User: How does this starting minibinder sit on its target, a bacterial cupin type-2 domain-containing protein?

Target: MSASDDVSEVVHGEGYAVGNIDGMGQGPGFRKIRRQLDVTAFGVNAVVMPAGYEAGGHYHETQEEIYFVHQGRIEFEFGDGSKHVLGPGGVARVDAATVRRFRNVGDGDAVYVSVGGKDGYVGRDGRPTDGEQRVASSGPPGA

Starting design: SEQERRDMALIQRLFDALVNFAAPQSEFEGLLERAAASRNAAQMAIVRYQVLFGDNEEFYYSELFKDVDSGRKKRFLEVILAALRR

Predicted structure:
Amino acid sequence: MSASDDVSEVVHGEGYAVGNIDGMGQGPGFRKIRRQLDVTAFGVNAVVMPAGYEAGGHYHETQEEIYFVHQGRIEFEFGDGSKHVLGPGGVARVDAATVRRFRNVGDGDAVYVSVGGKDGYVGRDGRPTDGEQRVASSGPPGA
Amino acid sequence: SEQERRDMALIQRLFDALVNFAAPQSEFEGLLERAAASRNAAQMAIVRYQVLFGDNEEFYYSELFKDVDSGRKKRFLEVILAALRR
């Protein structure tokens, strides 16, 4: 827990929610960001892996996933046997069908965030108010 | 560390016994007791349980291991959660 004024408890407001994954659970395991912040357009969670933990291989039927290493050092192994160690700021995109395995290779807890979805998000969904059609658009979604 | 590697190997065996109906109950119980005797192993066990079974809608509804014996899952949670509370 932060000793500062930083947000730690989930706070919901009109059209948004904020929080900290340290306020979404204790100890090892999932921090359920999707449920805690009421995310509906994609899946998103964080996982706290104790030192030495190795996740078993898995894959998905449909959704693409991206992983962001927030803390520690995590070795990612993919279906072809290739291994890559990612530290904080490391990212990995994985196709649904590609088998992936994770191993905490650091000395303490490792933390990653996973985001997944199918068919992406809805692009160019902004609509101008008051008749102007171009200026309210943000451009291609996720670009 | 080497102890972390031994704990992880224990957890892998425990989960093989949990998901394999052919594994003897005594083997499952023995591995479960060994995992519960080490806080590190119990922590690993609860993370792997969450990943595989997802006591919420994610894994329960995704059917990754829908055939796993519900009695062994209950026994697992009973023992591991008790160990983590100590």

Reply: The binder's third helix, including Q43, M44, V47, R48 and Q50, lies across target P28 to F30 and P50 to E54. Its first helix touches the latter stretch, and binder loop residue E57 forms salt bridges with target R34 and R35. All structures and binding outcomes here are computed, not measured. Each design alters the best one so far, called the template.

User: What does F to V at binder position 59 do?

Reply: Loop residue F59 only grazes target F30. With valine, predicted affinity increases, and this design becomes the template. The binder shifts, setting V59 against target H58, G126 and P128. Binder E57 and E58 gain hydrogen bonds to target N45 and S114 respectively, and binder Y60 meets target R124. The smaller side chain probably lets the loop settle closer.

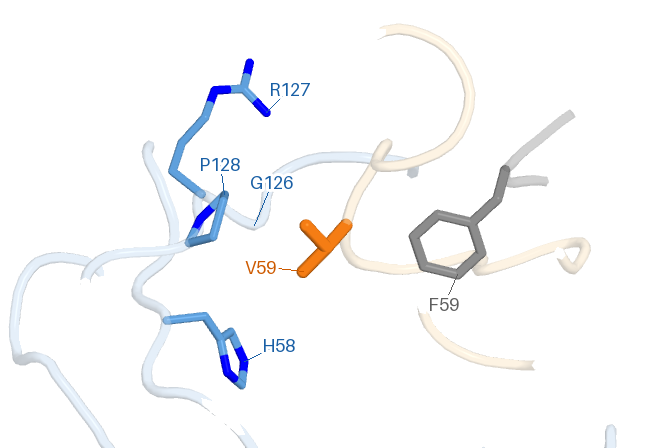
F to V at position 59 near target H58, G126 and P128, with the old binder overlaid on the new pose (old side chain gray, new orange, target blue). These views use one predicted model apiece and draw its polar contacts as dashes; the text follows the consensus of the predictions, so the two can differ.

User: And E to L at position 57?

Reply: E57 pairs with target R34 and R35 and hydrogen-bonds to N45 and the R124 backbone. Predicted affinity decreases sharply, and no reliable pose emerges. Leucine offers neither charge nor side-chain hydrogen bonds, which this basic site probably requires.

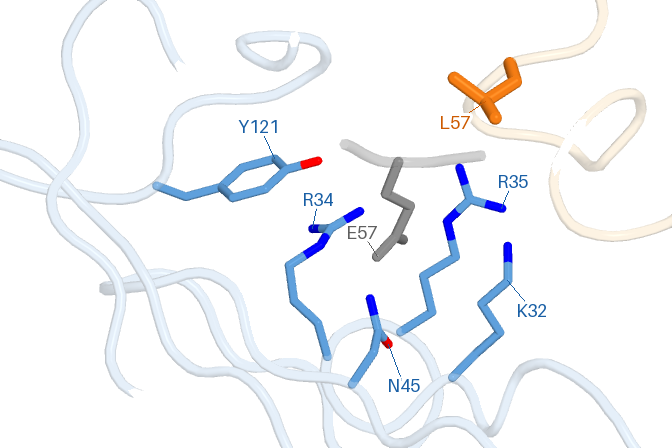
E to L at position 57, overlaid on the template's pose near target R34, R35 and N45.

User: What about V to M at position 51?

Reply: V51, in the third helix, rests on target F30. Predicted affinity is essentially unchanged, so valine stays. Methionine reaches the target's V47 as well as F30, but the extra contact brings no evident benefit.

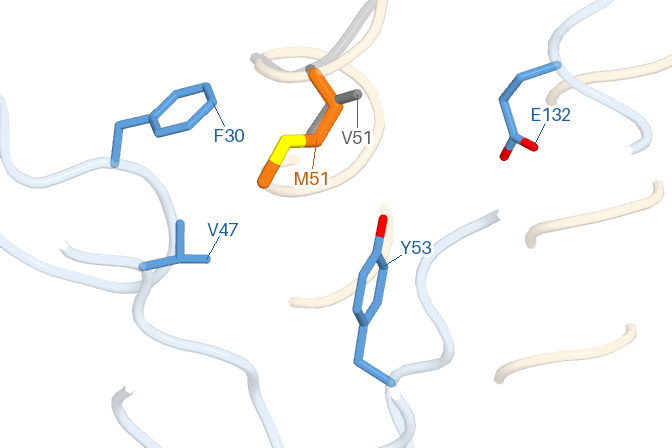
V to M at position 51, with target F30 and V47.

User: How does D to F at position 16 fare?

Reply: D16, in the first helix, has no lasting contact with the target. The change is expected to reduce affinity. The new ring touches target S138, which does not explain the loss; leaving a hydrophobic group partly exposed may be the cost.

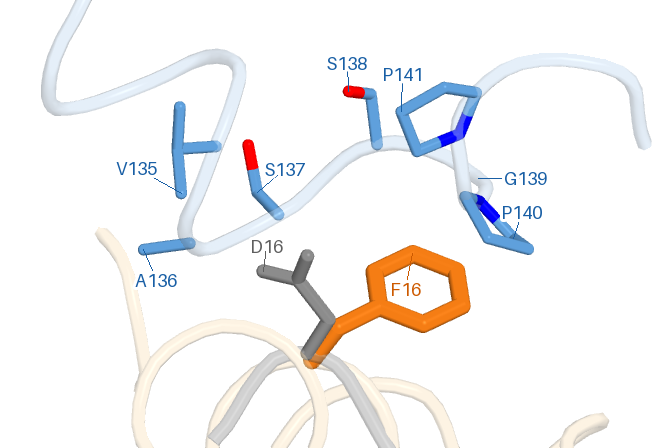
D to F at position 16, with target V135 through P141.

User: What happens with R to M at position 48?

Reply: In the template, R48 lies against target Y53, hydrogen-bonds to the E54 backbone and pairs with E132. Predicted affinity decreases greatly, and the binder's placement becomes uncertain. Methionine is similarly long but lacks the charged tip, suggesting that the polar links matter.

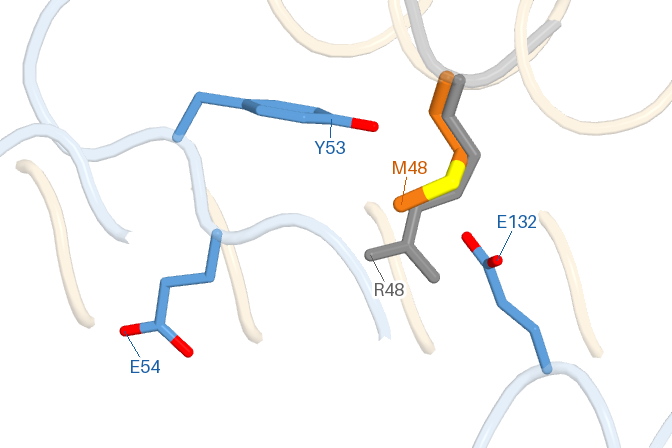
R to M at position 48, overlaid on the template's pose near target Y53, E54 and E132.

User: And Y to W at position 60?

Reply: Y60, in the loop, leans on target R124. Tryptophan is expected to reduce affinity severely, with no dependable pose. Its larger ring system may not fit where the loop meets the target.

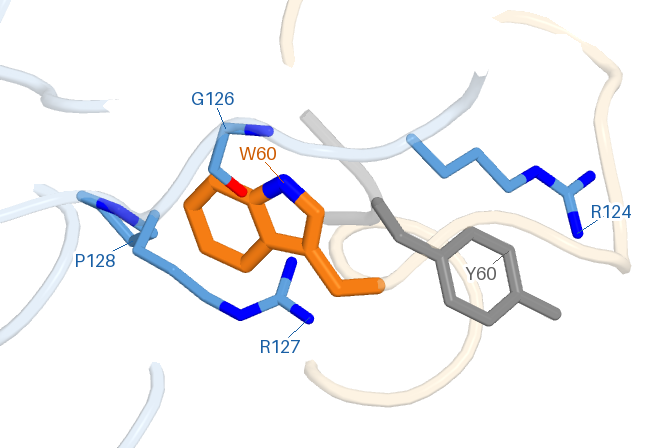
Y to W at position 60, overlaid on the template's pose near target R124 and G126.

User: What does D to P at position 16 do?

Reply: The template still has D16, without a steady target partner. Predicted affinity decreases steeply, and no convincing complex forms. Proline lacks the backbone hydrogen that helices use, so it may disturb the binder's own fold.

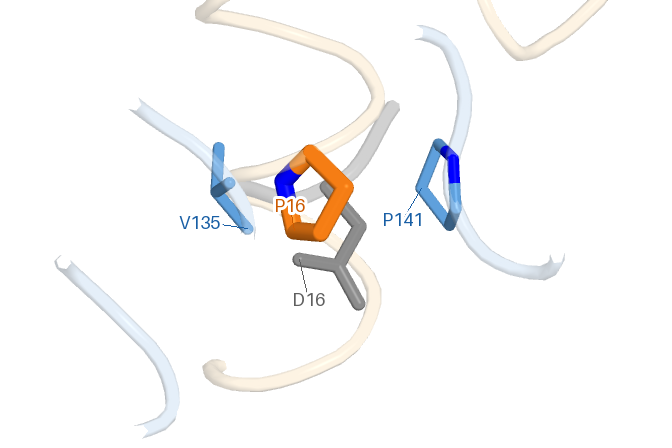
D to P at position 16, overlaid on the template's pose near target V135 and P141.

User: How about E to K at position 58?

Reply: Loop residue E58 hydrogen-bonds to target S114 and, backbone to backbone, to D125 and G126, while sitting near the like-charged E65. Lysine is expected to reduce affinity greatly, and the pose is unresolved. Reversing the charge looks attractive beside target E65, but lysine may be too long or unsuited to the local hydrogen bonding.

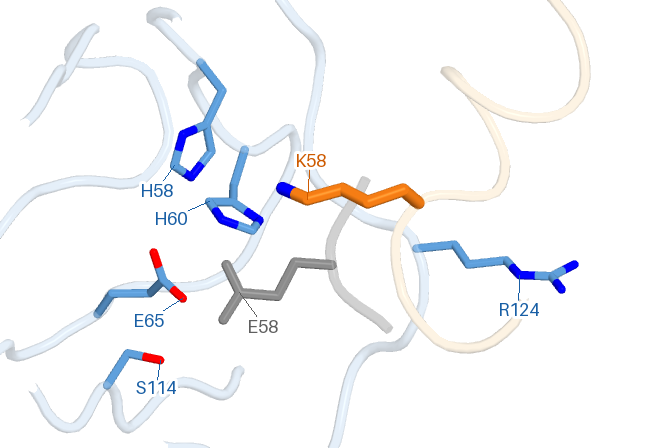
E to K at position 58, overlaid on the template's pose near target H60, E65 and S114.

User: And E to R at position 58?

Reply: This replaces the same glutamate, with its bonds to target S114, D125 and G126. Again predicted affinity decreases sharply, without a trustworthy pose. Together, the two designs suggest that this site rejects long, positive side chains.

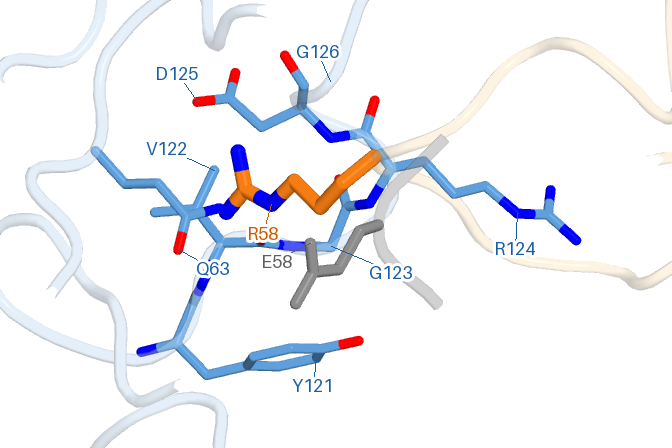
E to R at position 58, overlaid on the template's pose near target R124, D125 and G126.

User: What about N to R at position 20?

Reply: N20 sits in a loop, with no persistent target contact in this template. A large decrease in predicted affinity follows, and the binder cannot be placed reliably. The contacts offer no explanation, though asparagine might help shape the loop.

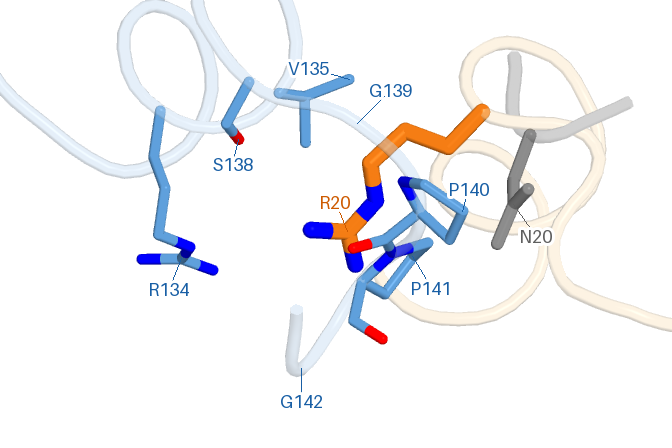
N to R at position 20, overlaid on the template's pose near target R134, S138 and P140.

User: What comes of Q to R at position 43?

Reply: Q43, in the third helix, touches target P28 and P50. Arginine is expected to enhance affinity and is carried forward. It keeps both proline contacts and adds a salt bridge to target D109, the likely source of the gain.

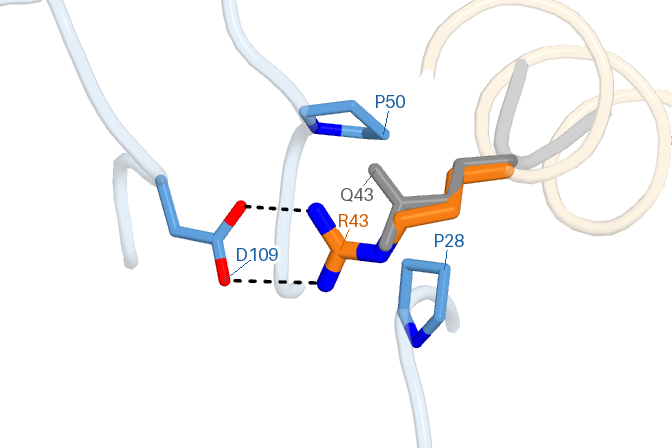
Q to R at position 43, with target P28, P50 and D109.

User: What about E to A at position 4 together with Y to D at position 60?

Reply: E4, in the first helix, contacts target A51 and G52, while Y60 lies on target R124 and shares a backbone hydrogen bond with G126. Predicted affinity increases greatly, and both changes enter the template. A4 only brushes its old partners, whereas D60 stays against R124 and forms a salt bridge with it. Binder D55 also gains contact with target K32, and binder E58 a hydrogen bond to target H60. The new charge pair is a plausible contributor, but neither change is tested alone.

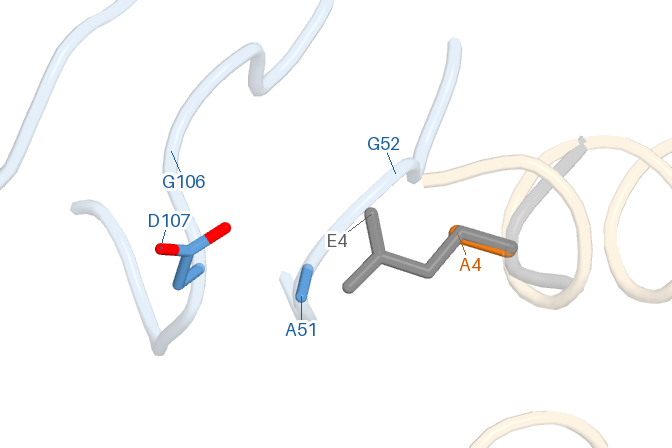
E to A at position 4, with target A51 and G52.

User: And D to E at position 67?

Reply: Loop residue D67 touches target P140. Predicted affinity holds about level, and the template stands. Glutamate loses that contact, and binder L64 and F65 part from target A136, suggesting that these contacts contribute little.

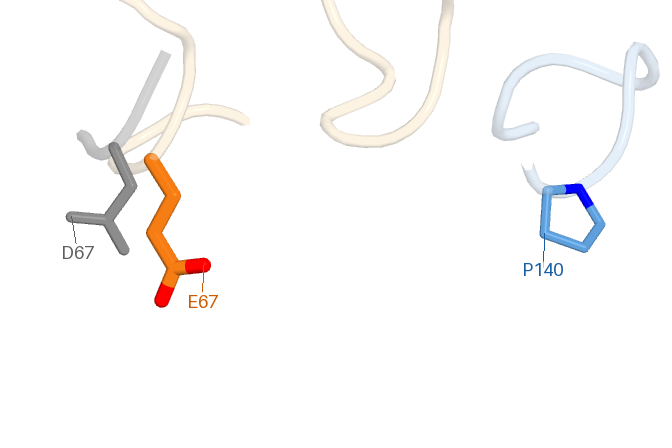
D to E at position 67, with target P140.

User: How does L to M at position 64 fare?

Reply: L64, in the fourth helix, rests on target A136. Little difference in affinity is expected, so leucine remains. Methionine meets target Q133 instead, while binder F21 loses target P140 and binder F65 loses A136. This region appears to tolerate rearrangement.

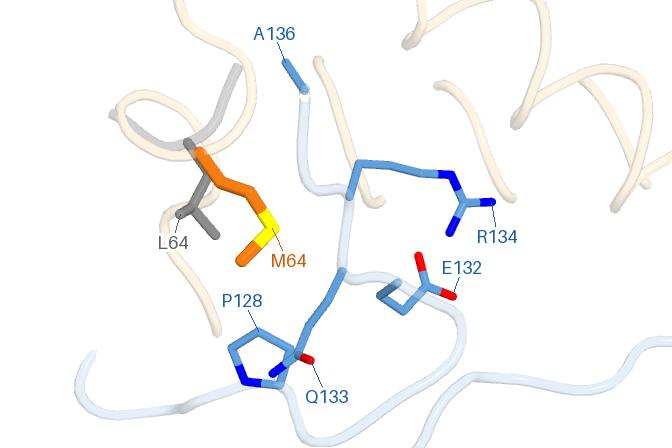
L to M at position 64, with target Q133 and A136.

User: What does F to P at position 21 do?

Reply: F21 lies in a loop against target P140. Predicted affinity barely moves, and the change is not kept. Proline makes no steady target contact, so the ring's contact seems dispensable.

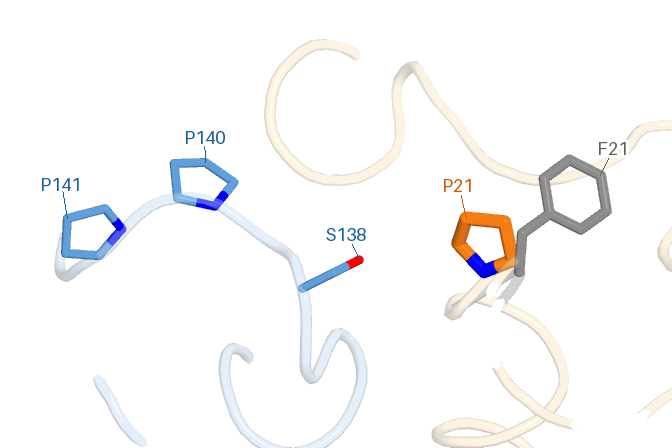
F to P at position 21, with target S138, P140 and P141.

User: What about M to R at position 44 with R to F at position 48?

Reply: In the third helix, M44 covers target P50, G52 and Y53, and R48 engages target Y53, E54 and E132. The pair is expected to reduce affinity drastically and yields no credible pose. It puts charge into a largely nonpolar contact and removes R48's polar tip; either or both could be responsible.

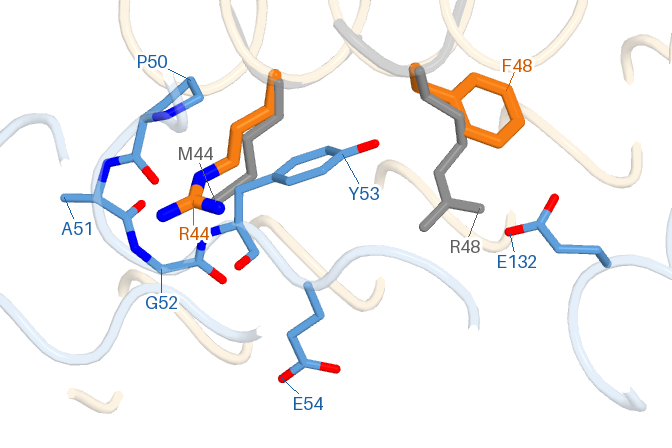
M to R at position 44 and R to F at position 48, overlaid on the template's pose near target P50, Y53 and E132.

User: And D to A at position 55 with Y to R at position 61?

Reply: Loop residue D55 forms salt bridges with target K32, R35 and R124, and Y61, in the fourth helix, lies on target P128 and E132. Predicted affinity decreases sharply. A55 keeps only a backbone hydrogen bond to K32, and R61 pairs with E132 while binder R48 loses that pairing. Binder N56 and E57 also lose contacts, although V51 and V59 gain some. The broken charge network is a likely cause, but the two changes cannot be separated.

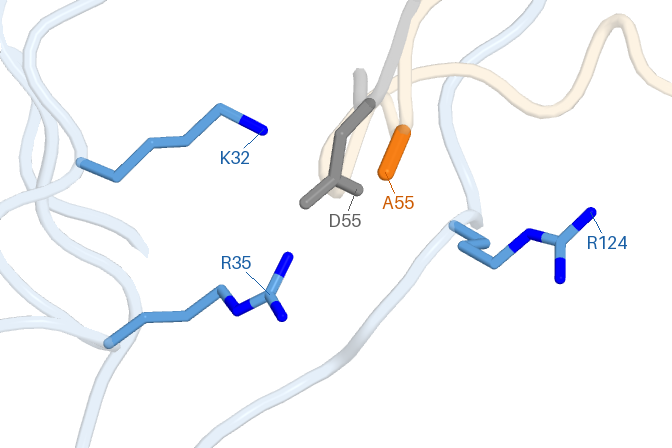
D to A at position 55, with target K32, R35 and R124.

User: What happens with R to I at position 43 plus E to W at position 58?

Reply: R43 touches target P28 and P50 and pairs with D109, while E58 hydrogen-bonds to target H60, D125 and G126. This design is expected to reduce affinity greatly, leaving the pose uncertain. Isoleucine cannot form the salt bridge and tryptophan may crowd the loop's site, but each one's share is unknown.

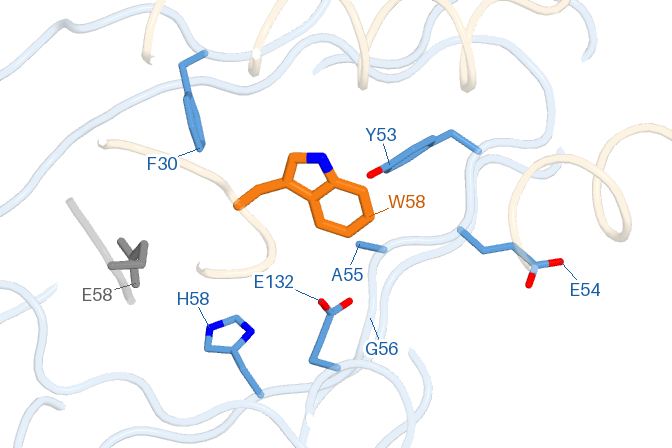
E to W at position 58, overlaid on the template's pose near target F30, Y53 and H58.

User: How about N to H at position 40?

Reply: N40, in the third helix, hydrogen-bonds to the backbone of target A51. Predicted affinity stays much the same, so the template keeps asparagine. Histidine makes the same bond, which may explain the tolerance, though binder F21 loses target P140 and binder R43 loses target P50.

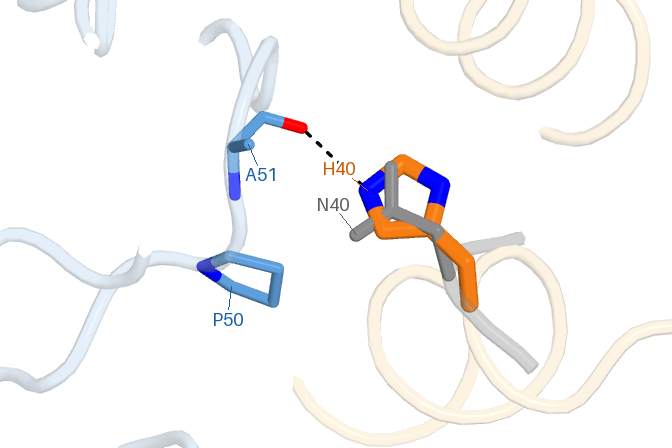
N to H at position 40, with target P50 and A51.

User: Which design ranks best overall?

Reply: It combines E to A at position 4, Q to R at position 43, F to V at position 59 and Y to D at position 60. Its predicted affinity is far above the starting design's, and its interface is modelled with confidence.

Final design: SEQARRDMALIQRLFDALVNFAAPQSEFEGLLERAAASRNAARMAIVRYQVLFGDNEEVDYSELFKDVDSGRKKRFLEVILAALRR

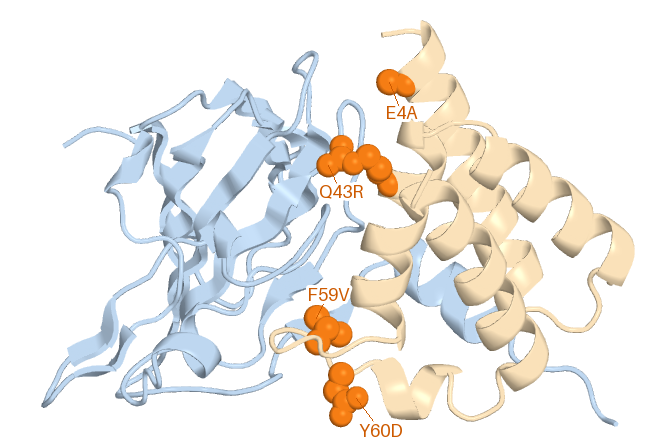
The final complex, with the target pale blue, the binder pale orange and side chains that differ from the start as orange spheres.

User: What does this target want from a binder?

Reply: The predictions favor an acidic binder loop, with D55, E57 and D60 facing the target's basic K32, R34, R35 and R124. Within that loop they favor a compact valine at 59 and a glutamate at 58, which hydrogen-bonds to target H60. On the binder's third helix, they favor nonpolar M44 and V47 over target P50 and Y53, flanked by R43 and R48, which combine packing with salt bridges to target D109 and E132.

Binder positions 21, 40, 51, 64 and 67 tolerate the changes tried, without predicted gain. The predictions argue against removing the charge at 48 or 57, positive side chains at 58, and tryptophan at 60. They also disfavor phenylalanine or proline at 16 and arginine at 20, so a position with little target contact is not necessarily free to change.